# Substitutions in a minibinder against a HigA antidote protein

The target was the addiction module antidote protein, HigA family, from Pseudomonadota.

Target sequence: MNMQRTPSHPGGLIREVLLPELGLSVSALARHCGVSRNTMSKLINERADVTEDLAIRLSRALGSTPEFWLNMQARHNLHKLMQKRKETYEGIKRVEAA

Starting binder sequence: MSSEQDFIVMYLQIFADRAIKLKKKENPDLEDVKKFYKRLLALKKIFEEMAEDEDVDEEEVKKIMSLFNKLEKFLKKFIKRLEKKQ

Here is the predicted structure of the unmutated complex.
């Protein structure tokens, strides 16, 4: 059986691990990051992507680097898109050198 | 050295500190311990996804996996002991 194919969304890490372990509410994390509760809620419910601005804010608030947060989002999105449009991408041939 | 690995270790420290507190509790709640264990496994899944990156330090990955495995082993035994008391 195919094991987990879709890499984790950064919002899932925050929702399932970090908020419970830190004892923080969504509102408290949003306030700490200087973003609206709605912005944070969309992220933790995986309905929004981590932007560069949000990645910087998360790295300051929760740790790691902006790149950690952005790369996790990119891996998640890349995997989903490659699965969703497999035939399209497989039709793109490597450019050949003369 | 990697700040991504430092991030994982920092949260593992939080898990370890909480595990020590759970061990000292007079009447630990079984469901709370099971939820805690589930969160540790979720963090481990994130680490494993990160470690699939070709640029990770293999020695540091082994050290961090060893820390996960020690905590997992402890929590598994702890849960089994609590289940027998029911």
């Amino acid at each position: 059986m195919n094991m987990q194919r879709t890499p984790s969304h950064p919002g899932g890490l925050i929702r399932e691990v970090l908020l419970p372990e830190l004892g923080l509410s969504v509102s408290a994390l949003a306030r700490h990051c200087g973003v609206s509760r709605n912005t944070m809620s969309k992220l933790i419910n995986e309905r929004a992507d981590v932007t560069e601005d949000l990645a910087i804010r998360l790295s300051r608030a929760l740790g790691s680097t902006p790149e950690f947060w952005l790369n996790m989002q990119a891996r998640h999105n890349l995997h989903k898109l490659m699965q969703k449009r497999k035939e399209t991408y497989e039709g793109i041939k490597r450019v050949e050198a003369a | 050295m990697s700040s991504e690995q430092d991030f994982i270790v920092m949260y593992l420290q939080i898990f370890a500190d909480r595990a020590i507190k759970l061990k000292k509790k007079e009447n630990p709640d079984l469901e709370d311990v099971k939820k805690f264990y589930k969160r540790l496994l979720a963090l481990k899944k994130i680490f494993e996804e990160m470690a699939e990156d070709e640029d990770v330090d293999e020695e540091e990955v082994k050290k961090i996996m060893s820390l996960f495995n020690k905590l997992e082993k402890f929590l598994k035994k702890f849960i089994k002991r609590l289940e027998k008391k029911q």

All structures and outcomes described here came from computation, and none was measured experimentally.

## Design 1: E49->H

With E49->H in place, the binder was predicted to fall far short of the starting sequence, which served as the first reference. On binder helix 2, E49 had rested against target P7 and S8 and hydrogen-bonded to both the backbone and side chain of S8. Histidine only grazed target P7 and R75. A carboxylate can accept hydrogen bonds from a backbone amide and a hydroxyl together, an arrangement the ring apparently could not reproduce.

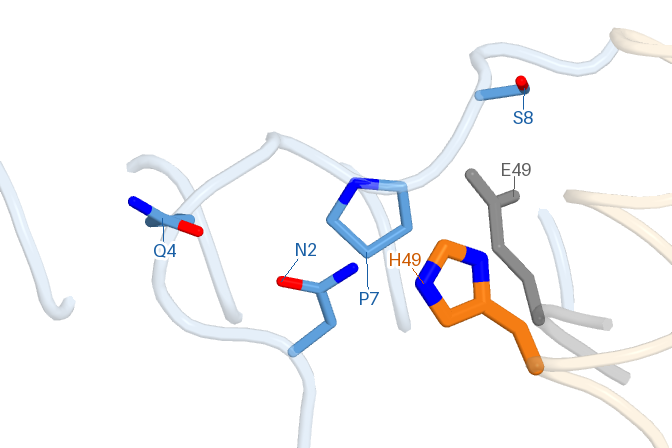
E49->H near target N2, Q4, P7 and S8, with the old side chain gray, the new one orange and target residues blue. Throughout, dashed lines are the polar contacts of just the one model drawn; only those that persist from model to model count as bonds in the text.

## Design 2: I46->V

The binder bearing I46->V was predicted to engage the target more tightly than the reference did. I46, on helix 2, had touched target L13 and M72, and valine kept both while adding F68. Elsewhere, binder K45 gained a hydrogen bond to the target T6 backbone, and binder F7 lost contact with target L13. The smaller side chain may have let the helix settle better against this hydrophobic patch. This design became the reference.

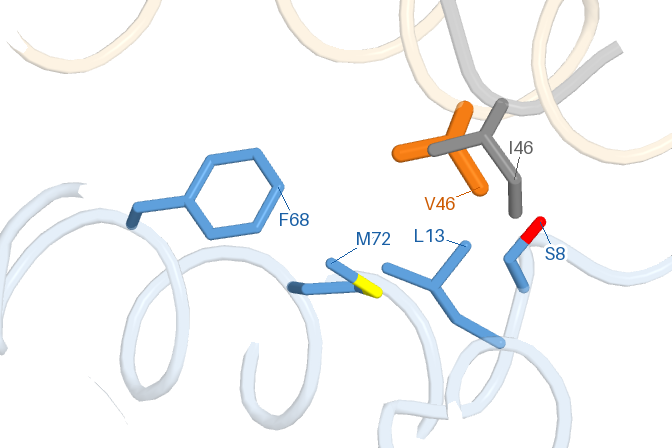
I46->V with target S8, L13, F68 and M72.

## Design 3: Y37->L

According to the prediction, the Y37->L variant bound about as well as the reference. Neither residue at this helix 2 position made lasting contact with the target, which probably explained why the aromatic ring was dispensable. Y37 was retained.

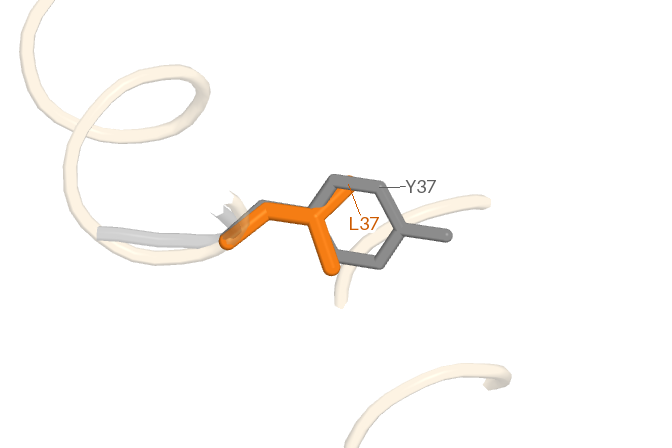
Y37->L, with no target residue near enough to draw.

## Design 4: R18->K, F36->Y, R39->H and V46->T

The variant combining R18->K, F36->Y, R39->H and V46->T behaved in the model as a severely compromised binder. In the reference, R18 on helix 1 and R39 on helix 2 formed salt bridges with target E21, binder F36 leaned on that same glutamate, and V46 sat against target L13, F68 and M72. The variant could not be placed reliably on the target and was discarded. Loss of charge at position 39 or a hydroxyl in the hydrophobic patch could have hurt, but no single substitution could be blamed.

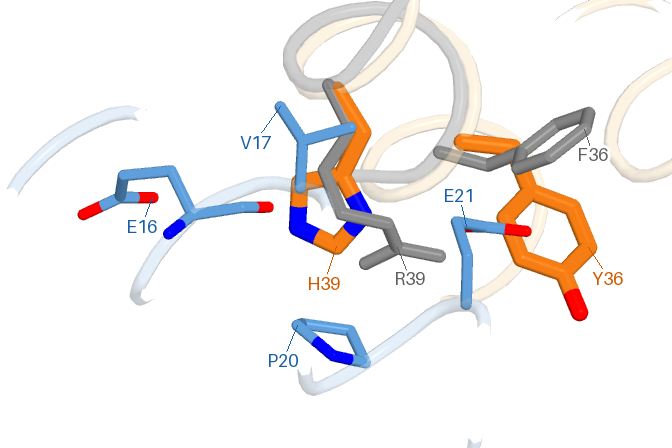
R39->H and F36->Y with target E16, V17, P20 and E21.

## Design 5: R18->E

Once R18->E was introduced, binding was expected to stay roughly level with the reference. Arginine had met target E21 through packing, a salt bridge and a hydrogen bond to its backbone. Glutamate gave these up and put a negative charge nearby. The contacts did not explain this tolerance, which suggested that the R18 salt bridge contributed little overall. The reference was unchanged.

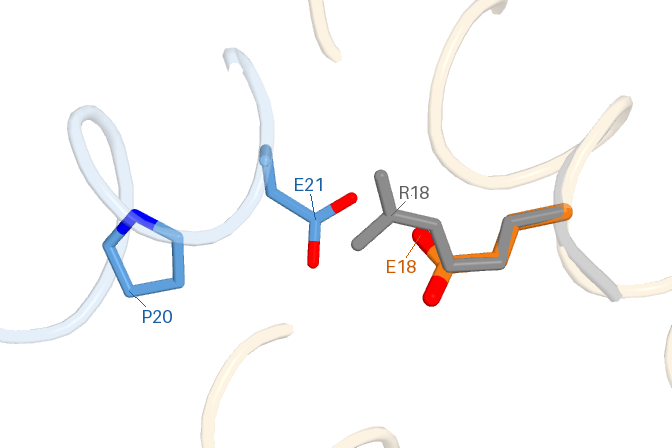
R18->E beside target P20 and E21.

## Design 6: E49->K

The computed outcome of E49->K was a strongly destabilized complex relative to the reference. Lysine still touched target P7 but lost every interaction with S8. Binder E4 and K45 also lost hydrogen bonds to target T65 and the T6 backbone, respectively, and binder V46 parted from target M72. As with histidine, the likely problem was the missing carboxylate at target S8, so E49 stayed.

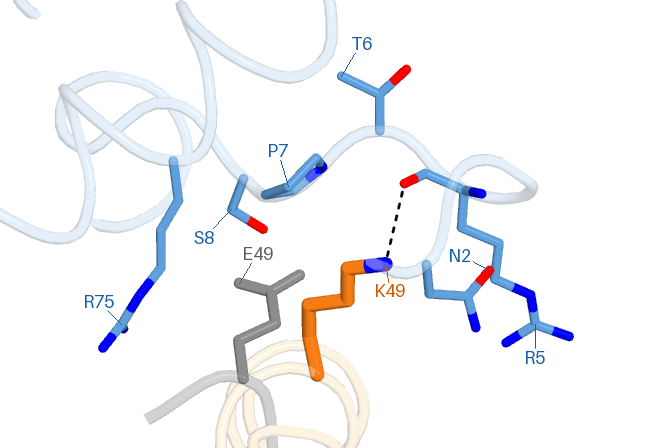
E49->K with target N2, R5, T6, P7, S8 and R75.

## Design 7: I14->R

With I14->R in place, the binder outperformed the reference in the prediction. I14, on helix 1, had scarcely reached target E21 and L22. The longer, positively charged arginine formed a salt bridge with E21 and a hydrogen bond to its backbone, a plausible source of the gain. Binder I8 and Y11 picked up contacts with target F68 and E21, respectively, while binder F15, R39 and V46 lost theirs with target V17, E16 and M72. R14 was carried forward alongside V46.

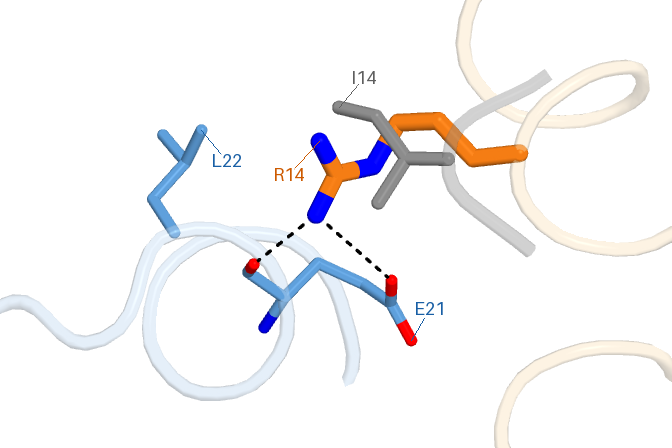
I14->R beside target E21 and L22.

## Design 8: F7->L, R18->N, E49->R and E54->Y

The binder bearing F7->L, R18->N, E49->R and E54->Y was modelled as engaging the target far less tightly than the reference. F7, on helix 1, had nestled among target L18, G63, S64, F68 and W69. Binder R18 and E49 had held target E21 and S8, while loop residue E54 only brushed target N71 and R75. No dependable binding geometry emerged, and the set was dropped. Earlier results made the loss of E49 a likely contributor, although its effect was not isolated here.

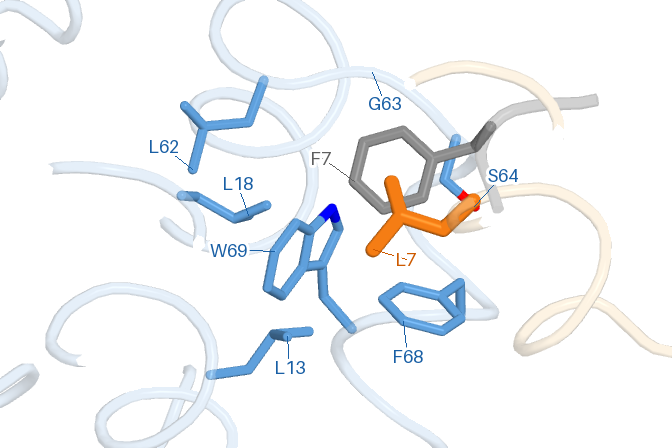
F7->L among target L13, L18, L62, G63, S64, F68 and W69.

## Design 9: E4->S

According to the prediction, the E4->S variant bound much as the reference did. Near the start of helix 1, E4 had hydrogen-bonded to target T65 and lain against T65 and F68. Serine hydrogen-bonded to target S64 and T65 and still touched F68, although binder I8 no longer did. These small gains and losses may have cancelled, and serine was not adopted.

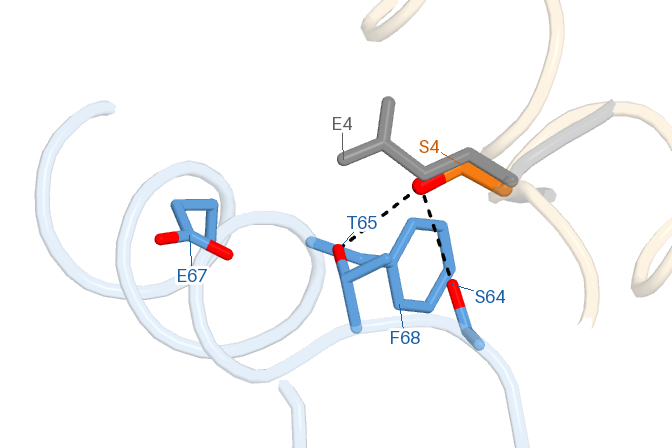
E4->S with target S64, T65, E67 and F68.

## Design 10: F15->K

Variant F15->K behaved computationally as a weaker binder than the reference. On helix 1, the phenylalanine's packing against target E21 gave way to a lysine salt bridge, while binder R39 lost its own bridge to E21. New contacts from binder R14, R39 and L43, to target E21, the E16 backbone and V17 respectively, did not make up the difference. Lysine may have competed with R39 for a glutamate already surrounded by positive charge. F15 remained.

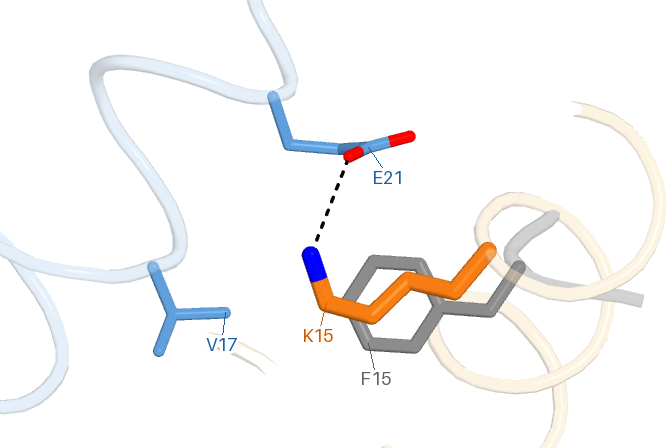
F15->K beside target V17 and E21.

## Design 11: E4->P, F15->I, R18->H and K38->R

Once E4->P, F15->I, R18->H and K38->R were combined, binding was expected to increase relative to the reference. P4 lost the hydrogen bond to target T65 but stayed against T65 and F68, and proline is often tolerated in a helix's first turn. I15 preserved packing against target E21, H18 replaced a salt bridge to E21 with a hydrogen bond, and position 38 on helix 2 remained without a stable target contact.

Binder M1 newly touched target P66, binder S2 hydrogen-bonded to the target S64 backbone, and V46 regained target M72. Meanwhile, binder I8 left target F68, and R14 lost its salt bridge. A better seated N-terminus may have helped, but the gain could not be assigned to one substitution. All four entered the reference.

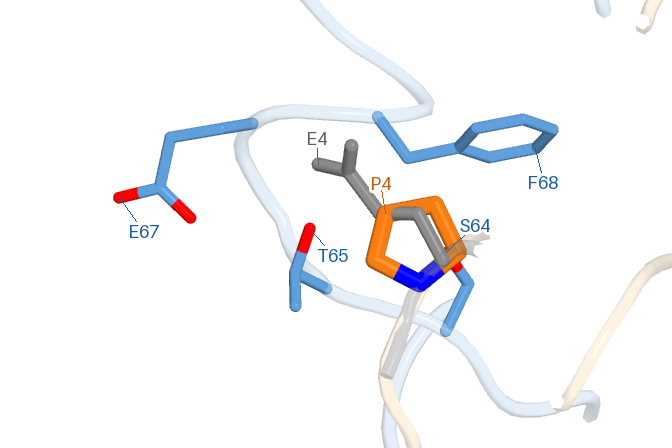
E4->P with target S64, T65, E67 and F68.

## Design 12: F7->H

The predicted outcome of F7->H was a much less stable complex than that of the reference. Phenylalanine had filled a site formed by target L18, L62, G63, S64, F68 and W69. Histidine stayed against L62 through S64 and hydrogen-bonded to the L62 backbone, but lost L18, F68 and W69. The new polar bond seemed a poor exchange for that hydrophobic packing, and F7 was kept.

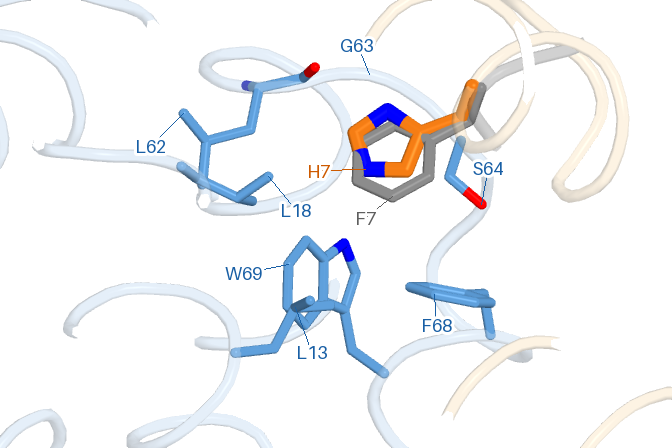
F7->H among target L13, L18, L62, G63, S64, F68 and W69.

## Design 13: F7->E, R39->K, E49->M and E54->I

With F7->E, R39->K, E49->M and E54->I in place, the binder was predicted to underperform the reference by a wide margin. It sat differently on the target, and none of the new residues held a persistent contact. Gone were the hydrophobic packing of F7, the E49 bonds to target S8, and the salt bridges from R39 and E54 to target E21 and R75. Removing several anchors together probably undid the binding mode, and the set was rejected.

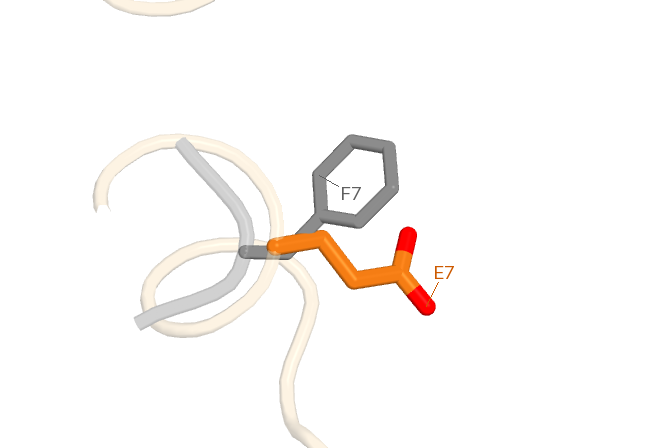
F7->E with the old binder overlaid on the new pose and no target residue near enough to draw.

## Design 14: K45->R

The binder bearing K45->R was computed to engage the target about as tightly as the reference. Both helix 2 side chains lay against target R5 despite sharing its charge, but arginine lacked lysine's hydrogen bonds to target S8 and the T6 backbone. Those bonds therefore appeared less important than the ones from binder E49. K45 stayed.

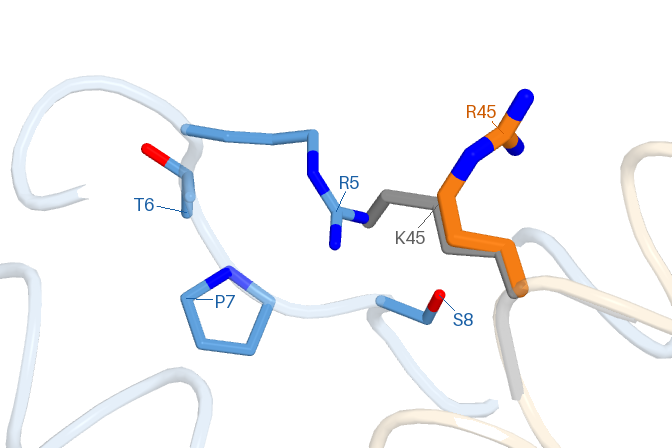
K45->R with target R5, T6, P7 and S8.

## Design 15: M10->K

According to the prediction, the M10->K variant bound essentially no differently from the reference. M10, on helix 1, had only skimmed target L62, and lysine found no lasting partner, so there was probably little to lose. The substitution was not kept.

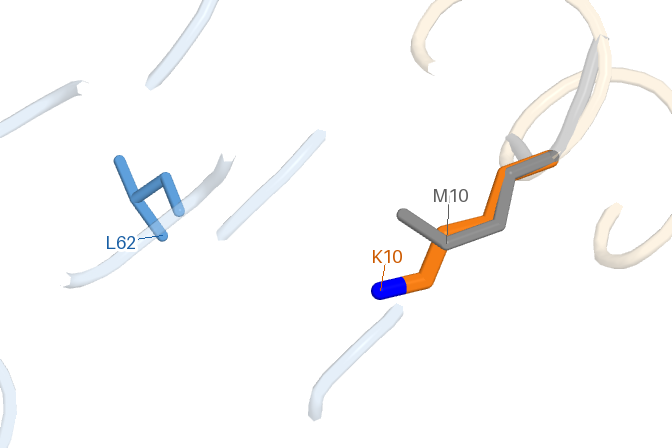
M10->K near target L62.

## Design 16: E52->K

Variant E52->K behaved in the model as roughly equivalent to the reference. E52, on helix 2, had marginal contact with the target's M1, and lysine made no stable contact. Charge seemed to matter little at this edge of the interface, and E52 was retained.

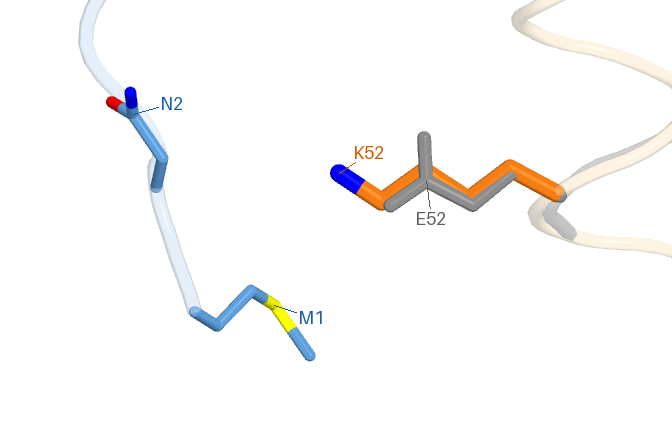
E52->K near target M1 and N2.

## Design 17: I15->Y

Once I15->Y was introduced, binding was expected to decrease relative to the reference. Tyrosine lay against target E21 as isoleucine had. However, binder R39 lost its packing and salt bridge with E21 while binder R14 gained both, and K45 lost its packing against target R5. As with lysine at position 15, a longer side chain with a polar tip may have disturbed the R39 pairing. I15 was kept.

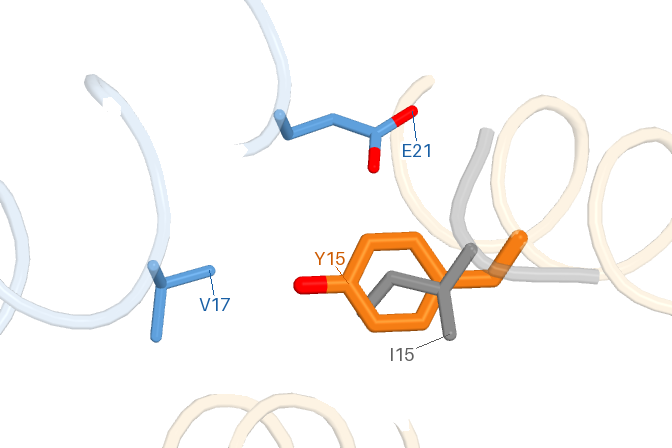
I15->Y beside target V17 and E21.

## Combined substitutions: E4->P, I14->R, F15->I, R18->H, K38->R and I46->V

Design 11 was the best overall. It was predicted to bind far better than the starting sequence, with a confidently modelled interface.

Final binder sequence: MSSPQDFIVMYLQRIADHAIKLKKKENPDLEDVKKFYRRLLALKKVFEEMAEDEDVDEEEVKKIMSLFNKLEKFLKKFIKRLEKKQ

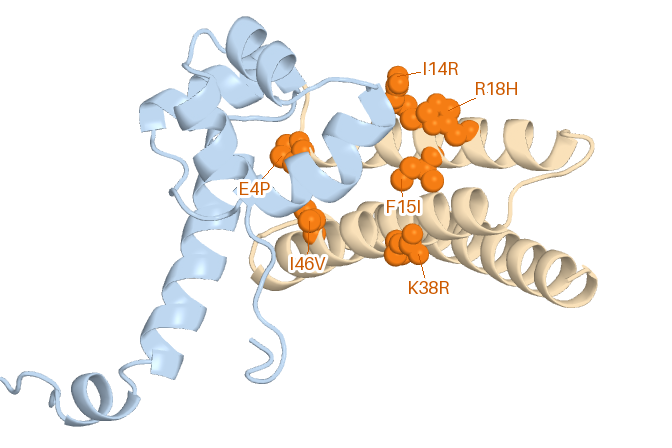
The whole final complex, with the target pale blue, the binder pale orange and side chains that differ from the start as orange spheres.

The predictions favored two main binder anchors: a hydrophobic ring at F7 against target L18, F68 and W69, and a carboxylate at E49 bonded to target S8. Valine suited position 46 better than isoleucine, against target L13, F68 and M72. Around target E21, they favored arginine at binder position 14, a nonpolar residue at 15 and, by inference, an intact salt bridge from R39. P4, I15, H18 and R38 were supported only as a group.

Binder positions 4, 10, 18, 37, 45 and 52 each tolerated the single substitution tried. The predictions argued against histidine at 7, histidine or lysine at 49, and lysine or tyrosine at 15, even where the replacement offered a new hydrogen bond or salt bridge.